# Mutating a nanobody against the acetolactate synthase small subunit

The target is the acetolactate synthase small subunit from Bacillaceae.

Target sequence: MKRTLSLLVNNQLGVLNRLTNLFLRKGLNIESLAVAPVNESSISLMTIVVNVVEEQEVEKIKLQLDKQIDVIQITDISEQIALTN

Starting nanobody (numbered sequentially, not by an antibody scheme): QVQLQESGGGLVQPGGSLRLSCAASGFTVRNNVMYWVRQAPEKGLEWVSTISGRKGNPYYADSVKGRFTVSRDNAKNTLYLQMNSLKPEDAAQYYCAKLVIYYYYAEIDYRGQGTQVTVSS

Folding the sequences together gives this model.
Amino acid sequence: MKRTLSLLVNNQLGVLNRLTNLFLRKGLNIESLAVAPVNESSISLMTIVVNVVEEQEVEKIKLQLDKQIDVIQITDISEQIALTN
Amino acid sequence: QVQLQESGGGLVQPGGSLRLSCAASGFTVRNNVMYWVRQAPEKGLEWVSTISGRKGNPYYADSVKGRFTVSRDNAKNTLYLQMNSLKPEDAAQYYCAKLVIYYYYAEIDYRGQGTQVTVSS
Repeated sequence: MKRTLSLLVNNQLGVLNRLTNLFLRKGLNIESLAVAPVNESSISLMTIVVNVVEEQEVEKIKLQLDKQIDVIQITDISEQIALTN
Repeated sequence: QVQLQESGGGLVQPGGSLRLSCAASGFTVRNNVMYWVRQAPEKGLEWVSTISGRKGNPYYADSVKGRFTVSRDNAKNTLYLQMNSLKPEDAAQYYCAKLVIYYYYAEIDYRGQGTQVTVSS
């Protein structure tokens, strides 16, 4: 099943590499990745689509991401029914 | 309705200190990622600092690290920026902002009038 994670990250040198490596170490293939800076700051929104077999895989990667100082916020868009206007 | 009101600016000498305040209403500062940005004449908005929502972790532009401290008082729903060792290049109109996140991008929602910081020799 496909899961979309939205990460707000402090995109310092090497941060994207370290974050994508967490997905690799968990055996999660990134199907799509988009990164856009927030108003020319070092902070970026990272939108990641992964294909997972089990729900546990997503929960484990979310816990690992949450430990990273440069990960400011994690949103699991696939669990949301609709965005609030 | 979201409202942001900045205050605490003024005229200081180089090396001086100021503390800016941002009073918020219509949303809870603790639940949102909050920004400090600044704009000098003939320049675009420059990122200064960010504080994460519930965790309260601070982040800074390289130009202000070690000199500025972002914080908040959740009981007063107020964001602060303590500015020490001020330099002439810090002179600007300072704004606080709430982050708004969309699917592929995010932007800051600043709507206060800002507060002017002037650093003179």

All structures and binding outcomes here are computed predictions, and none has been measured.

## Y59F and E107G

With Y59F in CDR2 and E107G in CDR3, predicted affinity decreases sharply. In the starting design, Y59 rests against target N10 and I72 and hydrogen-bonds to the backbone of target I69, while E107 only grazes target V38 and N39. Phenylalanine lacks the hydroxyl for that bond, and glycine may loosen the loop. Both explanations are tentative, since the candidate cannot be placed reliably on the target.

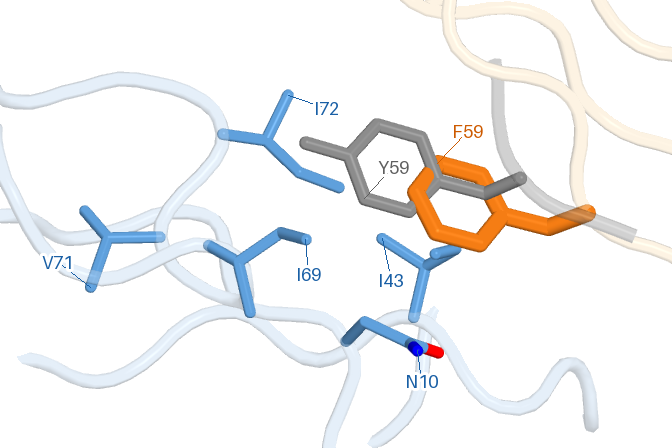
Y59F near target N10, I69 and I72, with the old side chain gray, the new one orange and target residues blue. Here and below, any dashes link polar atoms that lie close in one sampled model; the discussion ignores those that don't recur across predictions.

## Y35F and Y103R

Combining Y35F in CDR1 with Y103R in CDR3 gives a candidate that ranks better than the start. Residue 35 sheds its hydroxyl and switches from target V38 to I43, another nonpolar partner. R103 keeps the backbone hydrogen bond to target T47 and trades the tyrosine's packing against target T4, T47 and I77 for a hydrogen bond to T4.

Elsewhere, binder I108 gains target V38, and binder T50 loses target I43. Either mutation could be responsible, and both carry forward as the new baseline.

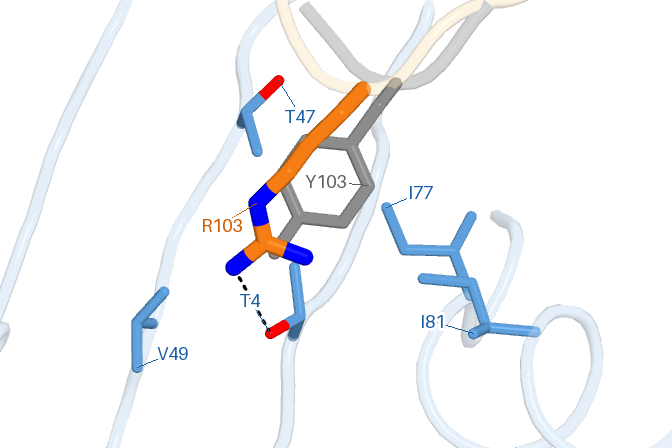
Y103R beside target T4, T47 and I77.

## V33L and Y102H

V33L in CDR1 and Y102H in CDR3 make predicted binding much weaker. V33 nestles against target L8, I72 and Q73, whereas the longer leucine retains only L8, suggesting a poorer fit. Residue 102 exchanges a faint contact with target L45 for packing against T84. Binder A106 picks up target L45, but R103 loses its bond to target T4.

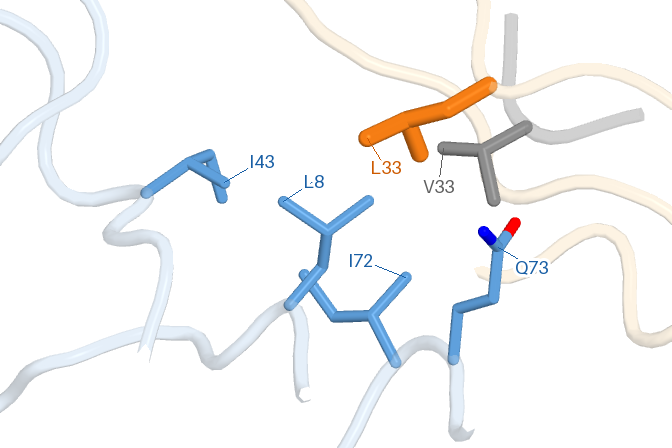
V33L among target L8, I72 and Q73.

## L99F and A106K

The CDR3 pair L99F and A106K ranks far worse than the baseline. F99 still meets target L8, but K106 loses the alanine's light contact with target V38 and L45. The nanobody shifts, breaking R103's bonds to target T4 and T47 and Y104's contact with target A34. Extra bulk, or a charge beside nonpolar residues, may be displacing it.

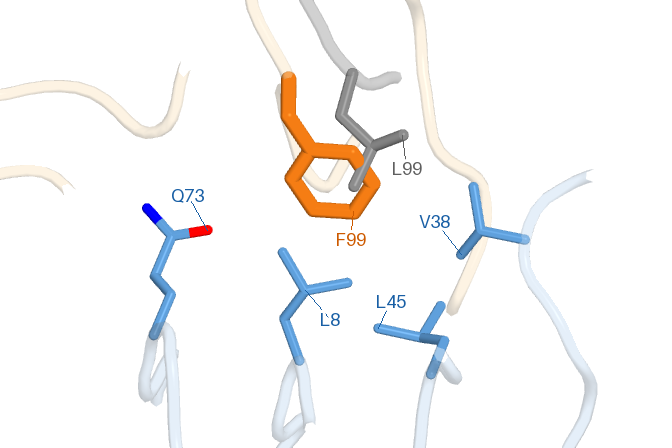
L99F with target L8, V38, L45 and Q73.

## Y59M and I101T

Predicted affinity falls steeply with Y59M and I101T, and no dependable bound arrangement emerges. Methionine cannot reproduce the tyrosine's ring or its hydrogen bond to target I69. Threonine puts a polar group where CDR3's I101 lay against target L45. Either change could plausibly hurt.

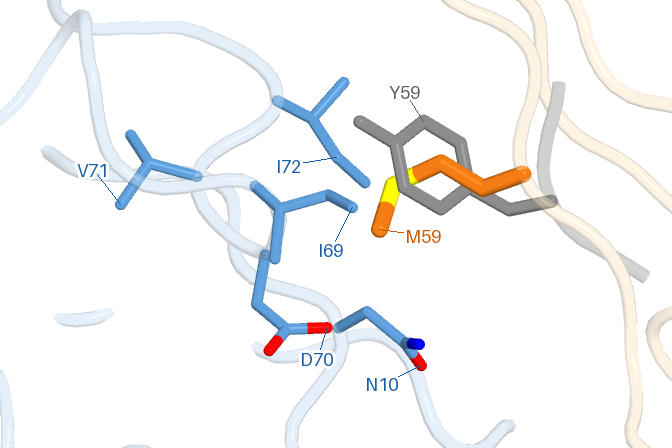
Y59M alongside target N10, I69 and I72.

## I101L and I108F

Together, I101L and I108F in CDR3 outperform the baseline in silico. Their partners stay the same: target L45 for residue 101, and target V38 and N39 for residue 108. Binder F35 loses its packing with target I43, and R103 its bond to target T4, so the contacts alone don't explain the gain. The new hydrophobic shapes may simply fit more snugly. Both mutations join the baseline.

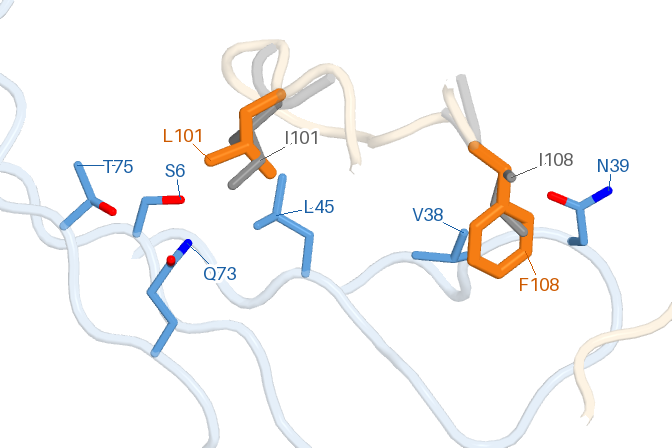
I101L and I108F with target residues including V38, N39 and L45.

## R103D and Y104G

With R103D and Y104G, predicted binding is weaker than for the updated baseline. Residue 103 gives up its backbone bond to target T47. Y104's ring covered target A34 and T47, while glycine merely brushes A36. Binder N57 also loses target I69, and a new backbone bond from F108 to target N39 apparently cannot offset these losses.

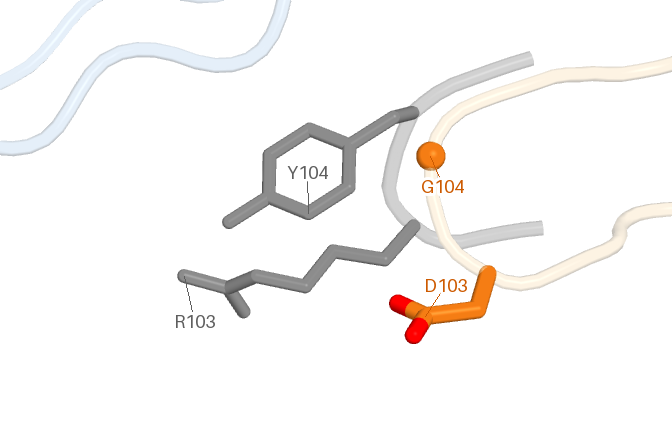
R103D and Y104G, with the old binder overlaid on the new pose.

## V33I and F108L

A candidate carrying V33I and F108L ranks far worse. I33 keeps target L8 and Q73 but loses I72, as leucine did, which suggests there is little room beyond a valine. L108 still reaches target V38 and N39, though with a smaller surface than phenylalanine. Binder N57 parts from target I69.

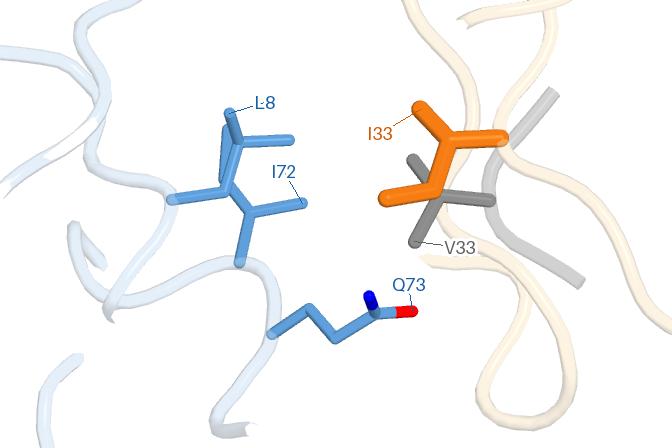
V33I next to target L8, I72 and Q73.

## R54Y and A106V

Pairing R54Y in CDR2 with A106V decreases predicted affinity by a wide margin. R54 forms a salt bridge with target D66, and the neutral tyrosine finds no lasting partner. V106 sits more firmly against target V38 and L45 than alanine did, and binder K55, L101 and R103 add packing with target D66, T75 and I77, respectively. The lost charge pair may outweigh these additions, or valine may crowd the loop.

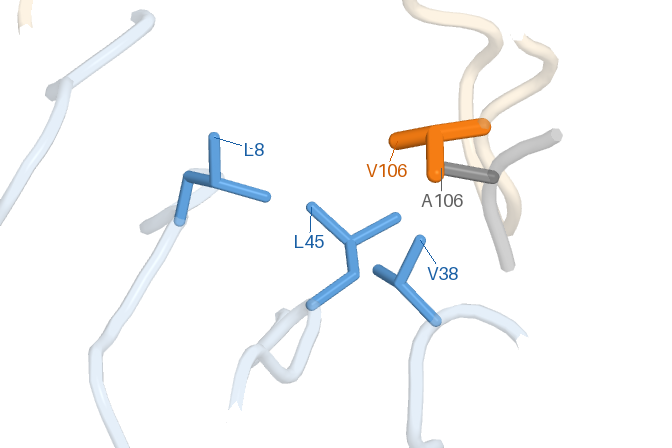
A106V beside target L8, V38 and L45.

## R103H and A106F

The combination of R103H and A106F greatly underperforms in silico. H103 loses the backbone bond to target T47. F106 presses against target V38 and L45, but binder Y104 lets go of target A34. One reading is that closer contact at 106 comes at the expense of the neighboring stretch of CDR3.

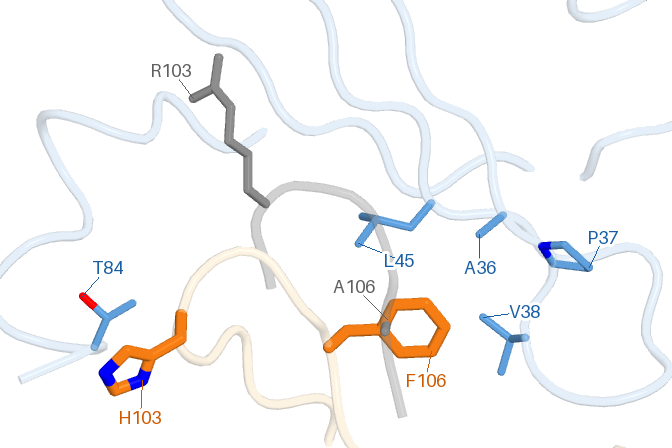
R103H and A106F near target A36, V38, L45 and T84, with the old binder overlaid on the new pose.

## F35Y and R103D

The reversion F35Y, together with R103D, makes predicted binding far weaker. Either ring at 35 only skims target L8 and I43, so its contacts explain little. D103 again loses the bond to target T47, leaving a glancing contact with I77. That bond uses the backbone, so the side chain may matter by positioning the loop.

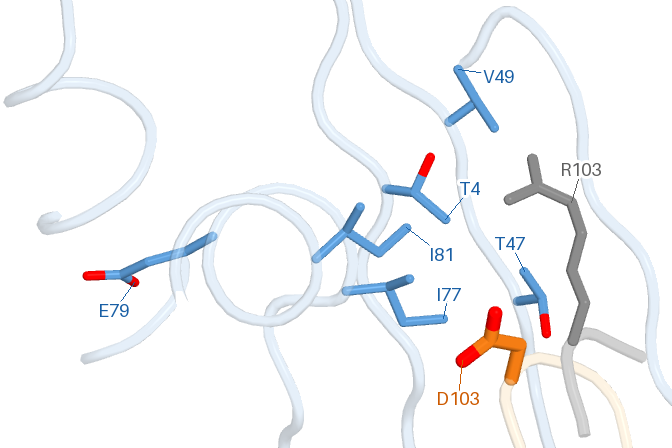
R103D with target T4, T47, I77 and E79.

## Y105L and F108L

With Y105L and F108L, both in CDR3, the design ranks worse. Y105 lightly touches target A36 and L45, and leucine keeps only the latter. L108 retains target V38 and N39. Binder F35 even gains target V38 and I43, and framework W47 gains target S42. The contacts offer no clear cause, although two aromatic surfaces are gone.

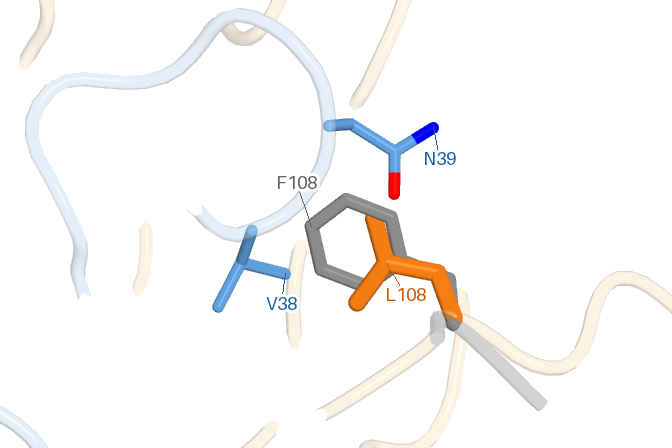
F108L next to target V38 and N39.

## R54K and A106L

Predicted affinity decreases greatly with R54K and A106L. Lysine preserves the positive charge but not the salt bridge to target D66, so arginine's reach or geometry may matter. L106 settles against target V38 and L45 while binder Y104 loses target A34, echoing the candidate with phenylalanine at 106.

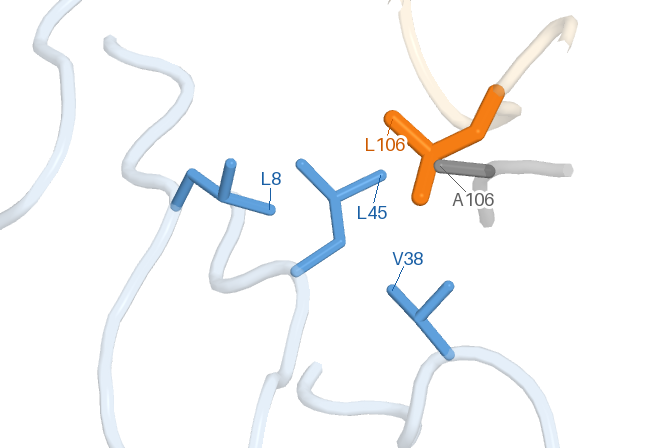
A106L among target L8, V38 and L45.

## S52V and Y104W

S52V in CDR2 plus Y104W ranks far below the baseline, and the modelled complex is too uncertain to read. In the baseline, S52 lies just within reach of target I72, and Y104 leans on target A34 and T47. Both replacements are bulkier, so crowding is one possible cause.

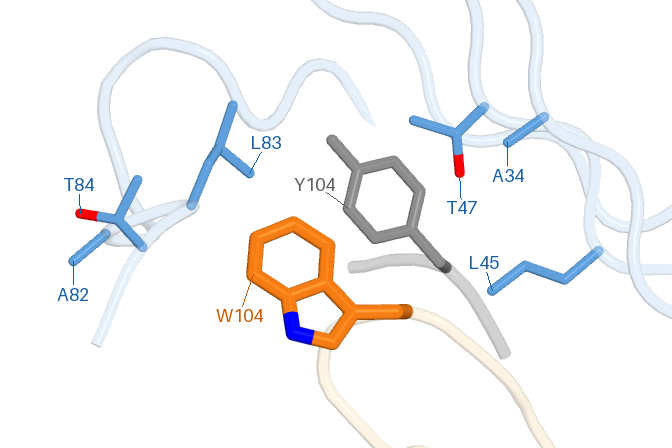
Y104W near target A34, L45 and T47.

## A106F and F108D

A106F with F108D gives much weaker predicted binding. Neither new residue holds a stable target contact, and the nanobody moves. R103 loses its bond to target T47, and Y104 leaves target A34 and T47. Aspartate is probably a poor substitute for the ring that covered target V38 and N39, though bulk at 106 may contribute.

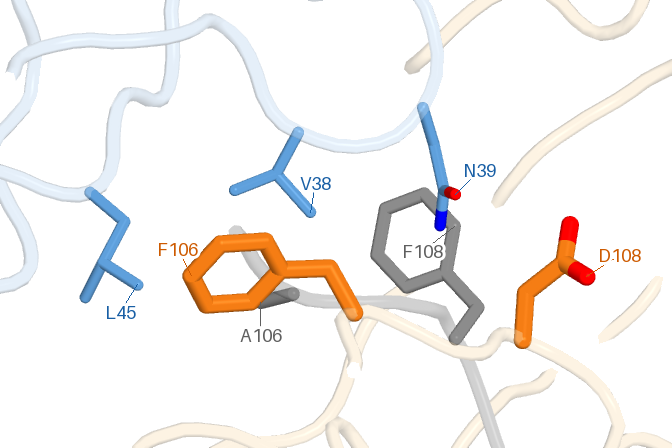
A106F and F108D with target V38, N39 and L45.

## V33D and Y59F

The candidate with V33D and Y59F underperforms heavily in silico. D33 touches and hydrogen-bonds to target Q73 but abandons the nonpolar L8 and I72. F59 keeps target I72 while losing N10 and the bond to I69.

The effects spread: R54's salt bridge and K55's hydrogen bond to target D66 both disappear, and binder W47 swaps target S41 for N10. New contacts from binder F35 to target L8 and binder L45 to target N39 seem too little to compensate.

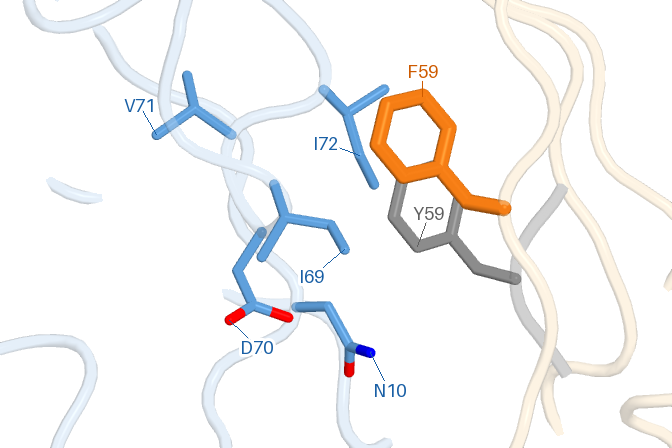
Y59F beside target N10, I69 and I72.

## The final design

The best design carries Y35F, I101L, Y103R and I108F. It ranks far better than the start, and its interface is predicted with confidence.

Final sequence: QVQLQESGGGLVQPGGSLRLSCAASGFTVRNNVMFWVRQAPEKGLEWVSTISGRKGNPYYADSVKGRFTVSRDNAKNTLYLQMNSLKPEDAAQYYCAKLVLYRYYAEFDYRGQGTQVTVSS

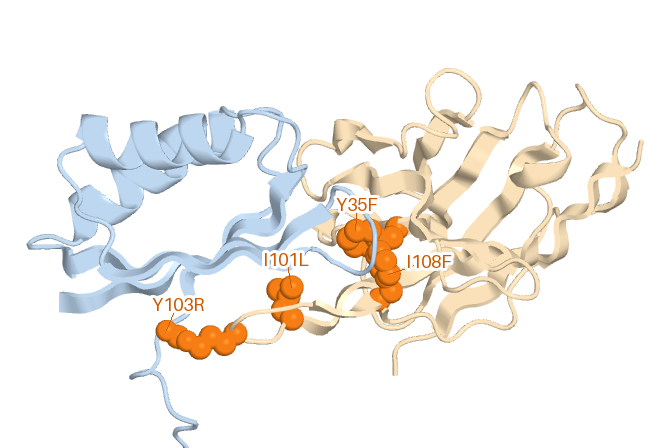
The final complex, with the target pale blue, the binder pale orange and side chains that differ from the start as orange spheres.

## What this target wants from a binder

Because the mutations come in pairs, preferences at single positions are inferences.

The predictions favor hydrophobic side chains of well-matched size across the target's strands: a compact V33 against target L8, I72 and Q73, L99 against target L8, L101 against target L45, and Y104 over target A34 and T47. Aromatic F108 covers target loop residues V38 and N39, while W47 meets target S41 and I43.

They also favor specific polar anchors. Binder R54 and K55 pair with target D66. Y59 offers a ring to target N10 and I72 and a hydroxyl to the backbone of target I69, a residue that binder N57 also touches. Position 103 should preserve the backbone bond to target T47, as arginine and tyrosine do and aspartate and histidine do not.

Candidates rank worse when they enlarge or charge binder position 33, replace R54, Y59 or Y104, exchange F108 for leucine or aspartate, or go beyond alanine at 106. In these models, extra packing does not make up for losing the anchors at target D66, I69 and T47.